Antibody substitutions against Cx9C motif-containing protein 4

A helical glutamine, able both to donate and to accept hydrogen bonds, marks the site studied here on mitochondrial Cx9C motif-containing protein 4 from Sporidiobolaceae. The binder is an antibody Fv, with VH and VL each numbered sequentially. All structures and binding outcomes are computed, not measured.

Target: MPVSSDPPCHPEACAIQTCLMNKGYQEERCVAHILKLYECCATLYQQRGDGAEGGPSCPNPTVLRRKLEQMKGAAGKQ

Starting design: VH: QVQLVQSGGEVKKPGASVKVSCKASGYKVRGLIMSWVRQAPGQGLEWMGWIYPLIEVAKYAQKVQGRVSMTIDTHTSTANMELRSLRSDDTAVYYCAKINFFPPDTSPEGDMDVWGQGTTVTVSS VL: DVVMTQSPLSLPVTLGQPASISCRSSQSLVSSDGEALLSWFQQRPGQSPRRLIYKASKRDSGVPDRFSGSGSGTDFTLKISRVEAEDVGVYYCMQSGWFPATFGGGTKVEIK

Folding the sequences together gives this model.
């Protein structure tokens, strides 16, 4: 399948890059978009299983879970 | 404008490892997506993989899967590619290239618009 | 992996004459938005590759208009309307519609 016809979570990854360009690559101003990508990736693995191919935009499930835990902990402190 | 400057050439024996560095001049590298491509003597270009450190995604070509690690050090704006268990057919010039990930009209993985100067790795006994 | 086949492998050309390089993919490169995800790169002797054309036909910034790309689906062509001495080198097509990205074998353009 062509990458652009079925890339998992591609719009969410594009939103990160758009945010970075609009915010002068100040990553902390784009954290919400990163979280939205990771939530999309989590849904993908829940629906297709942890063995599913995450494509170009999703980290593997072990990395994803760690990053979500880290980001939820940081958001809880805001 | 991003500029990519790579580490110097290396001569290695089979079974060793090599690390090739690629420094992004004048810019923070974490938001960049870095691809690695190699070229054996007299041969064509072979994609090896890419890394997007901001979202912690790295993807590797199957031929080098298990032997390659790609990392980025955002403090030094330096991408590193390590290739382990070297063989004579790993002799090549190794290039880093910036991917222009998700600008208005591109797809992922495909837009290597800025290239480093190349690093020659020779594997011989 | 998607196989990219270039022809010819070697293309000797007289200065000022046109050159045409063909690239065929084993799978369609047309994305859901109708774009063909095919790029052309130039590698001059002793230099790193430089992108010339993306999305089959769009010239990159600073690329002279004597370079043009065409094609859709699986068949693509790079044309140089009048070859100049600086055009000597190897030209590669690359697909980015399928993971992993793959290159054609290259076409060496030489001056006779």
């Amino acid at each position: 399948m062509p990458v652009s016809s079925d890339p998992p979570c591609h719009p969410e990854a594009c939103a990160i890059q758009t945010c970075l360009m609009n915010k002068g690559y100040q990553e902390e101003r784009c954290v919400a978009h990163i979280l939205k990508l990771y939530e999309c990736c989590a849904t993908l693995y829940q629906q297709r299983g942890d063995g599913a191919e995450g494509g170009p935009s999703c980290p593997n499930p072990t990395v994803l879970r760690r990053k979500l835990e880290q980001m939820k902990g940081a958001a809880g402190k805001q | 404008q991003v500029q990519l400057v790579q580490s110097g050439g290396e001569v290695k024996k089979p079974g060793a490892s090599v690390k090739v560095s690629c420094k992004a001049s004048g810019y923070k590298v974490r938001g960049l997506i870095m691809s690695w491509v190699r070229q054996a003597p007299g041969q064509g270009l072979e994609w090896m993989g890419w890394i997007y450190p901001l979202i912690e995604v790295a993807k590797y070509a199957q031929k080098v899967q298990g032997r390659v690690s790609m990392t980025i050090d955002t403090h030094t704006s330096t991408a590193n590619m390590e290739l382990r268990s070297l063989r004579s057919d790993d002799t090549a010039v190794y290039y880093c290239a910036k991917i222009n990930f998700f600008p208005p009209d591109t797809s992922p993985e495909g837009d290597m618009d800025v290239w480093g100067q190349g690093t020659t790795v020779t594997v011989s006994s | 992996d998607v196989v990219m086949t270039q022809s010819p492998l070697s293309l000797p050309v007289t200065l000022g004459q046109p050159a045409s390089i063909s690239c065929r993919s084993s799978q369609s490169l047309v994305s859901s938005d109708g774009e063909a995800l095919l790029s052309w790169f130039q590698q001059r002797p002793g230099q790193s590759p430089r992108r010339l054309i993306y999305k089959a036909s769009k010239r990159d910034s600073g690329v002279p208009d004597r370079f043009s790309g065409s094609g859709s689906g699986t068949d693509f062509t790079l044309k140089i309307s009048r070859v100049e001495a600086e055009d000597v080198g190897v030209y590669y097509c690359m697909q980015s519609g399928w993971f992993p990205a793959t290159f054609g074998g290259g076409t060496k353009v030489e001056i006779k």

Initially, VH Y52 hydrogen-bonds to that glutamine, target Q17. Its CDR-H2 neighbours VH L54 and I55 pack against largely nonpolar helical surface, while VH E56 forms salt bridges with target R66 and K67. Each design is compared with the incumbent, the best so far.

(1) The predicted affinity for VH L54→P + V57→R is severely compromised. In the incumbent, VH L54 packs against target L20, E27 and I34, and VH V57 against target C58 and P59. The variant has no reliable pose, but proline may distort the loop, and arginine may be too large and polar for valine's place.

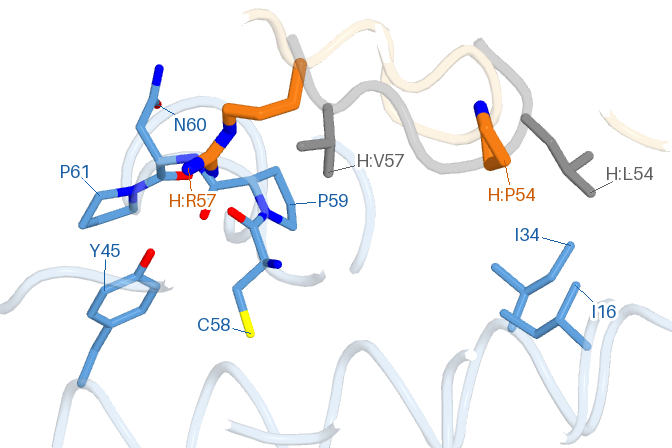
VH L54→P + V57→R overlaid on the incumbent's pose near target I34, C58 and P59, with old side chains gray, new ones orange and target residues blue. The close-ups each come from a single predicted structure, whose polar contacts are dashed; a bond that most other predictions lack is treated as absent in the text.

(2) For VL S28→D + S96→K, the computed verdict is a loss. Neither serine, in CDR-L1 and CDR-L3 respectively, holds a steady target contact. The charged variant cannot be placed with confidence, and the contacts do not explain why.

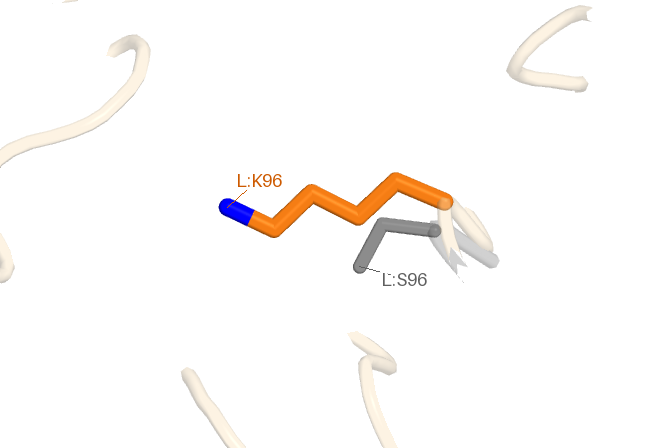
VL S96→K overlaid on the incumbent's pose, with no target residue near enough to draw.

(3) Placed in the incumbent, VH Y52→F + L54→I + F102→T + VL G97→D shifts predicted binding very unfavorably. Phenylalanine lacks the hydroxyl that can bond to target Q17, and threonine removes a CDR-H3 ring lying against target A13, C14 and Q17. The pose is uncertain, and no single substitution can be blamed.

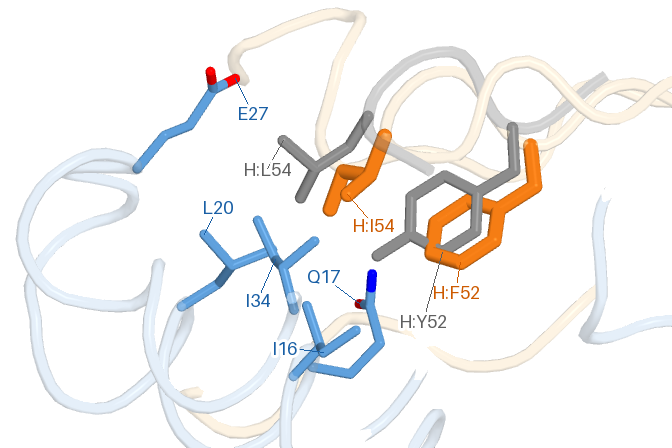
VH L54→I + Y52→F overlaid on the incumbent's pose near target Q17, L20, E27 and I34.

(4) Against the incumbent, VH L54→T + I55→V + F101→N + VL S96→D ranks lower for predicted binding. VH I55 originally packs against target L37 and Y38, and VH F101 against target A13. No dependable pose emerges, though all three VH substitutions reduce nonpolar surface, which plausibly loosens the packing.

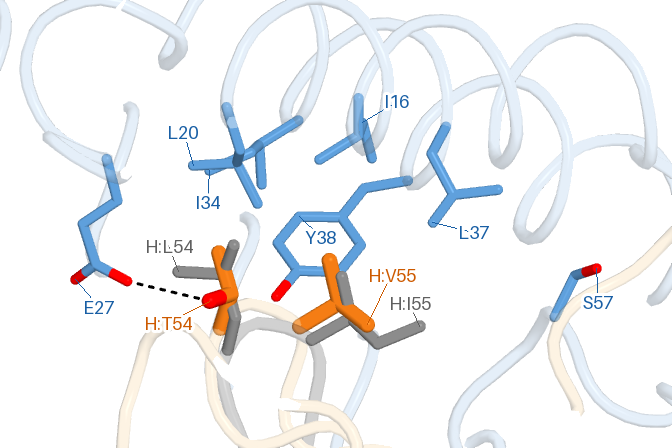
VH I55→V + L54→T with target L20, I34, L37 and Y38.

(5) VH Y52→R + L54→H is a probable major impairment. It replaces the tyrosine bonded to target Q17 and puts a polar ring where leucine meets target L20 and I34. Either could fit poorly, but the model offers no trustworthy arrangement to inspect.

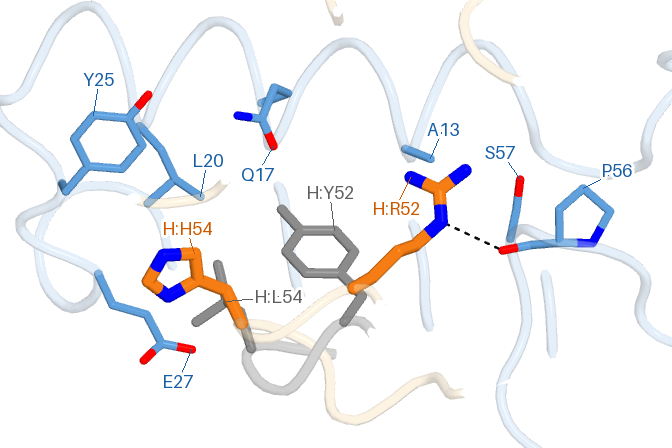
VH L54→H + Y52→R with target Q17, L20 and E27.

(6) On this prediction, VH Y52→N + F101→L would weaken binding. Asparagine can hydrogen-bond but may be too short to reach target Q17, while leucine presents less flat surface than phenylalanine to target A13. The variant's own contacts are unresolved.

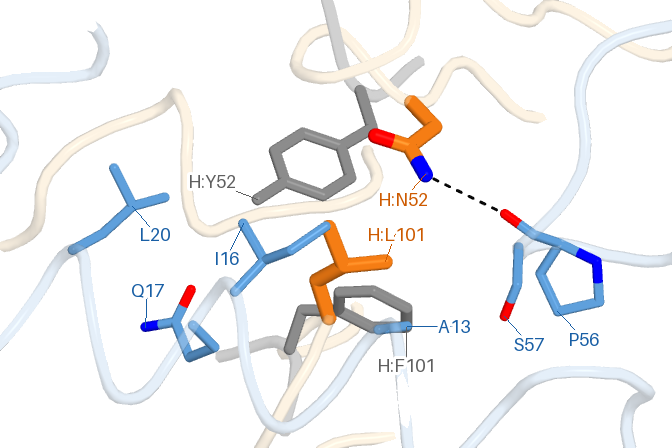
VH F101→L + Y52→N with target A13, I16 and Q17.

(7) The predicted affinity for VH K59→L + S107→A is essentially unaltered. VH K59 hydrogen-bonds to the backbone of target G55 and touches P56. The leucine instead packs against target A13, C14 and Q17 in a different pose, so the tie does not show that the original bond is dispensable. VH position 107 makes no steady contact in either design, and the incumbent stays.

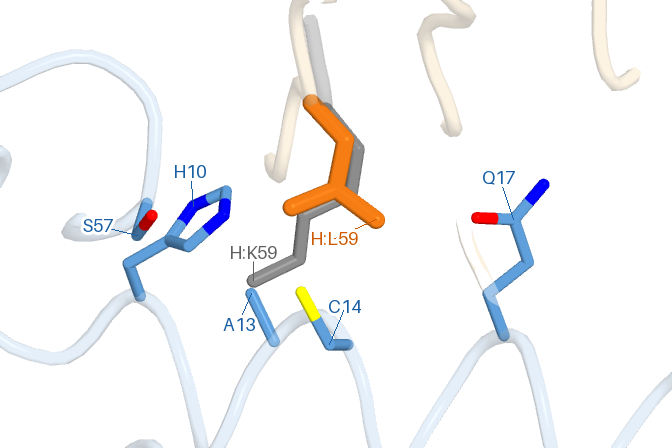
VH K59→L, with the old binder overlaid on the new pose, near target A13, C14 and Q17.

(8) For VH I55→P + VL S28→T + S31→I + F99→A, the computed verdict is a heavy loss. Of these positions, only VH I55 steadily engages the target, including a backbone hydrogen bond to Y38. Proline has no amide hydrogen and restricts the backbone, so it may disrupt that bond, although no credible pose confirms this.

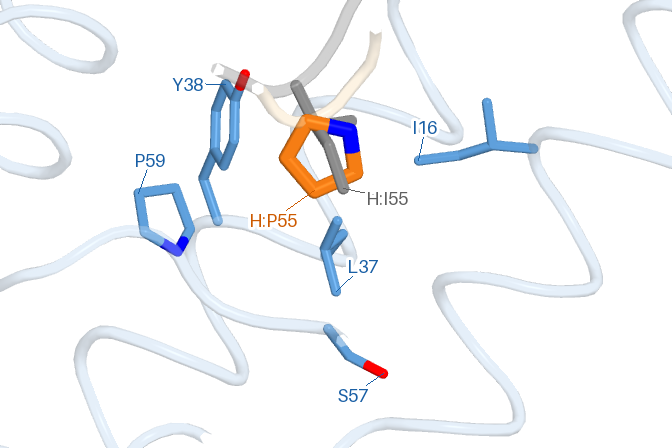
VH I55→P with target I16, L37 and Y38.

(9) Introducing VH Y52→D + F101→Y moves predicted binding sharply in the unfavorable direction. A short carboxylate replaces the tyrosine reaching target Q17, and a hydroxyl is added to the ring beside target A13. Burying either polar group could be costly, but the binding geometry remains undetermined.

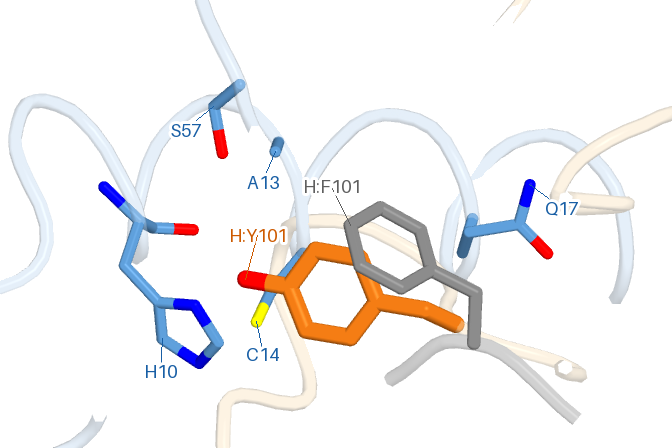
VH F101→Y overlaid on the incumbent's pose near target H10, A13 and C14.

(10) The VH Y52→L + VL S32→T variant ranks below the incumbent for modelled binding. Leucine cannot form the side-chain bond to target Q17, while VL S32 has no steady contact to lose. The pose is again unreliable. These varied replacements suggest that VH position 52 needs both tyrosine's reach and its hydroxyl, though none is tested alone.

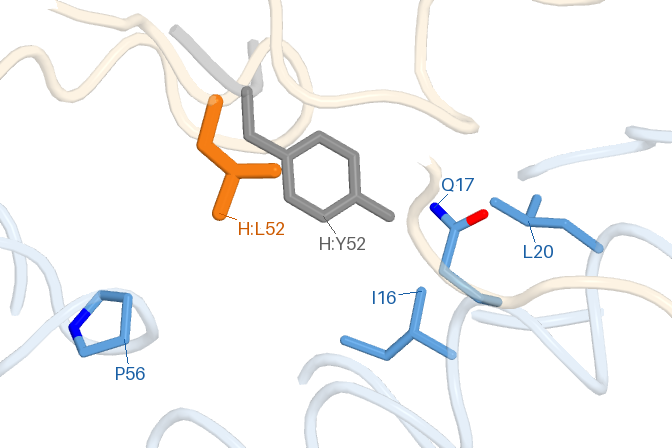
VH Y52→L overlaid on the incumbent's pose near target I16, Q17 and L20.

(11) VH G31→W + L54→I is a probable major improvement. In CDR-H1, glycine only grazes the target, whereas tryptophan packs against target Y25. VH I54 retains target L20 and E27 but not I34. VH I55 trades packing on target Y38 for I16, VH K59 bonds to the target C58 backbone, and VH R30 loses its packing on target E27. The added aromatic surface may help, but its share cannot be separated from isoleucine's. Both substitutions are carried forward.

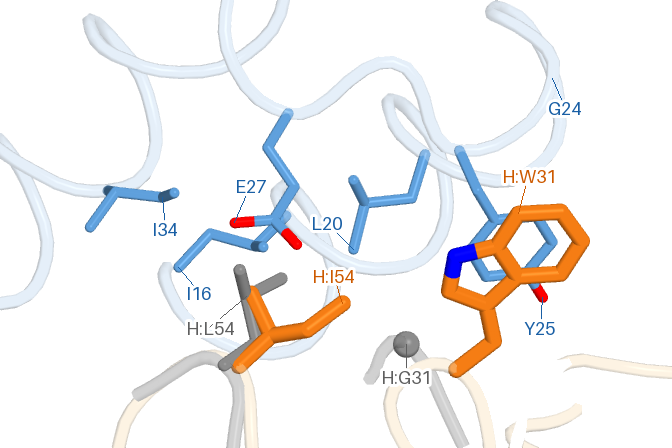
VH L54→I + G31→W with target L20, Y25, E27 and I34.

(12) By this calculation, VH F102→V + VL F99→Y would strengthen binding. VH position 102 moves from target C14 to M21, a nonpolar partner suited to valine, and VL position 99 from target P56 to E53. VH P103 now packs against target C14 and Q17, perhaps because the smaller neighbour lets CDR-H3 settle. VH R30 regains its packing on target E27, while VH K59 leaves target P56. This design becomes the incumbent.

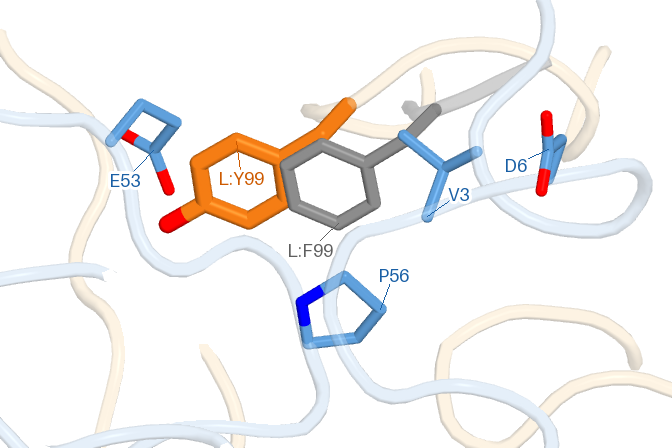
VL F99→Y with target D6, E53 and P56.

(13) The predicted affinity for VH I54→V + E56→I + V102→A + VL S31→V is greatly compromised. VH I56 packs against target V63 and K67 but cannot form glutamate's salt bridges to R66 and K67. VH V54 keeps only target L20, VH A102 loses target M21, and VL V31 loses serine's contact with target S5. VH P103 also leaves target Q17. Lost charge pairing and thinner packing probably both contribute.

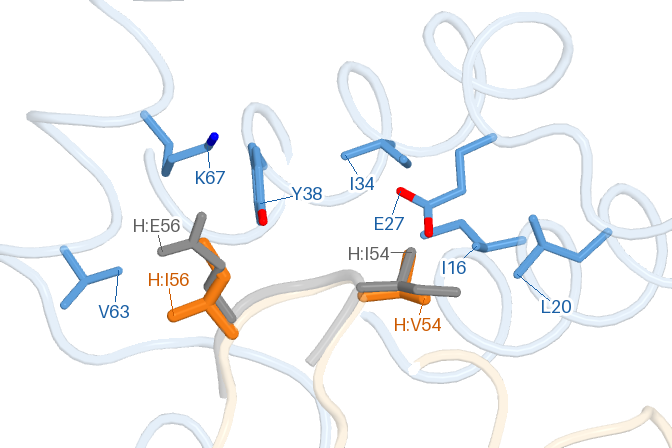
VH E56→I + I54→V with target L20, E27, V63 and K67.

(14) For VH I54→V + I55→M, the computed verdict is a large loss. The two isoleucines cover target I16, L20, E27, L37 and S57, with a backbone bond to Y38. Neither replacement keeps a steady contact, and the salt bridge from VH E56 to target R66 disappears. Both remain hydrophobic, which suggests that shape matters here too.

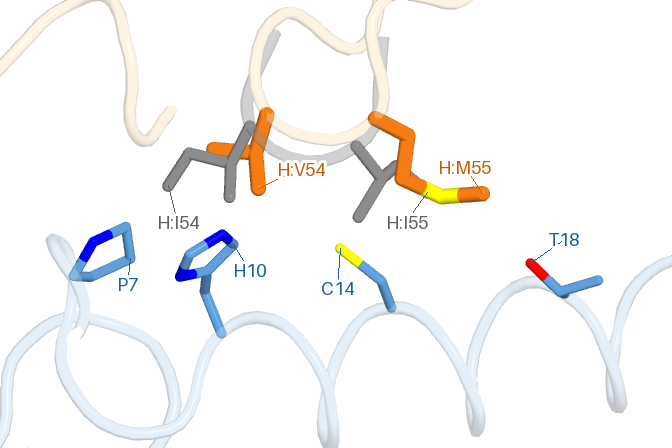
VH I55→M + I54→V, with the old binder overlaid on the new pose, alongside target P7, H10, C14 and T18.

(15) Built into the incumbent, VH V57→Y + S107→Q shifts predicted binding far for the worse. VH V57 fits against target C58 and P59, whereas VH S107 has no stable partner. No convincing pose results, but tyrosine, like arginine earlier, may crowd this target loop.

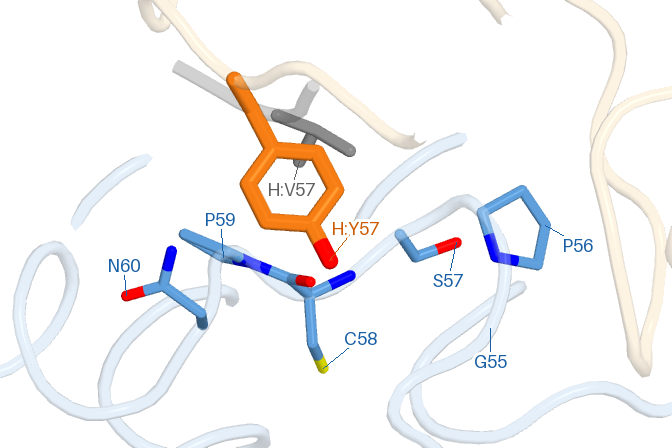
VH V57→Y overlaid on the incumbent's pose near target P56, C58 and P59.

(16) Benchmarked against the incumbent, VH K59→E + VL W98→F ranks lower for predicted binding. Glutamate touches target G55 and P56 but loses the bond to the C58 backbone, presumably because it cannot donate to a carbonyl. Phenylalanine gives up tryptophan's contacts with target M1 and P2. The pose shifts: VH F101 takes over target M21 from VH V102, VH P104 meets target H10, and VH P103 leaves target C14 and Q17.

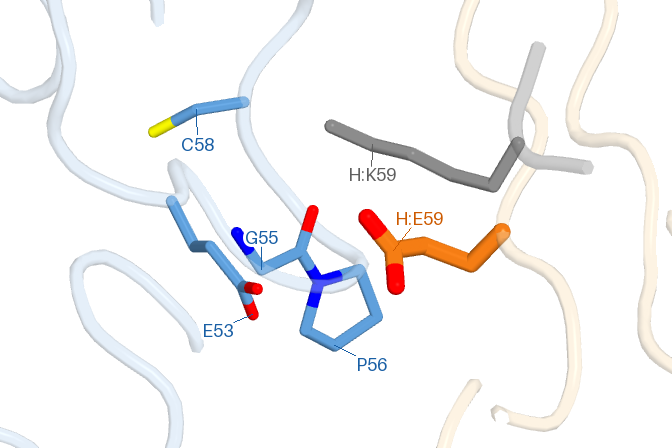
VH K59→E with target E53, G55, P56 and C58.

(17) VH W31→S + K59→R + E109→G + VL G97→L is a probable improvement. Arginine, with its several donors, bonds to the backbone of both target G55 and C58, where lysine reaches only C58. Serine still touches target Y25, so that contact does not require tryptophan. VH G109 and VL L97 make no steady contact, replacing residues that only brush the target. In the shifted pose, VH I33 meets target Q17 and VH Y52 gains packing and a hydrogen bond to the backbone at target A13. Packing is lost from VH R30, I55 and P103 to target E27, I16 and C14, respectively. No substitution can be credited alone, and all are retained.

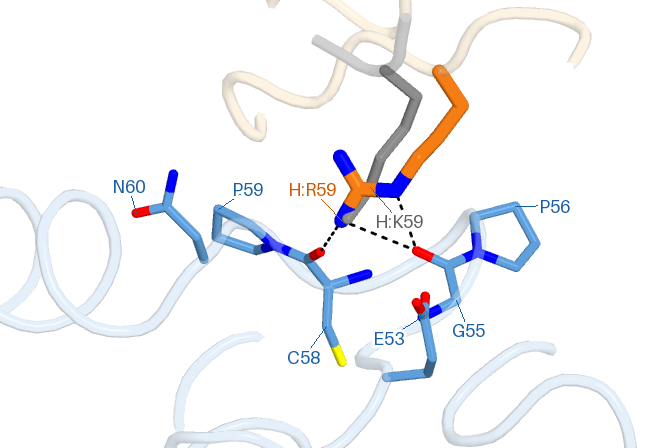
VH K59→R with target G55, P56 and C58.

Design 17 is the overall best, with a confidently modelled interface and far better predicted binding than the start. It carries VH G31→S + L54→I + K59→R + F102→V + E109→G + VL G97→L + F99→Y.

Final design: VH: QVQLVQSGGEVKKPGASVKVSCKASGYKVRSLIMSWVRQAPGQGLEWMGWIYPIIEVARYAQKVQGRVSMTIDTHTSTANMELRSLRSDDTAVYYCAKINFVPPDTSPGGDMDVWGQGTTVTVSS VL: DVVMTQSPLSLPVTLGQPASISCRSSQSLVSSDGEALLSWFQQRPGQSPRRLIYKASKRDSGVPDRFSGSGSGTDFTLKISRVEAEDVGVYYCMQSLWYPATFGGGTKVEIK

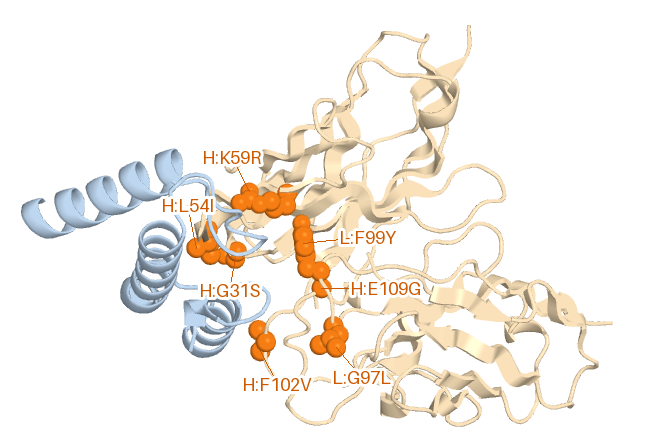
The final complex, with the target pale blue, the binder pale orange and side chains that differ from the start as orange spheres.

The predictions favor an interface carried mainly by CDR-H2. VH position 52 calls for tyrosine against target A13 and Q17, and positions 54 and 55 for full-sized branched aliphatic residues against target L20, I34, L37 and Y38. An acid at VH 56 complements target R66 and K67, a compact valine at VH 57 fits the target loop at P56 to P59, and a long hydrogen-bond donor at VH 59 suits the backbone of target G55 and C58. Around this core, the models favor VH S31 against target Y25, VH F101 and V102 along the target helix from H10 to M21, and VL Y99 beside target P56.

They disfavor replacing VH Y52, placing proline or smaller side chains at VH 54 and 55, removing the charge at VH 56, enlarging VH 57 and making VH 59 acidic. Since every design combines substitutions, each of these preferences remains an inference.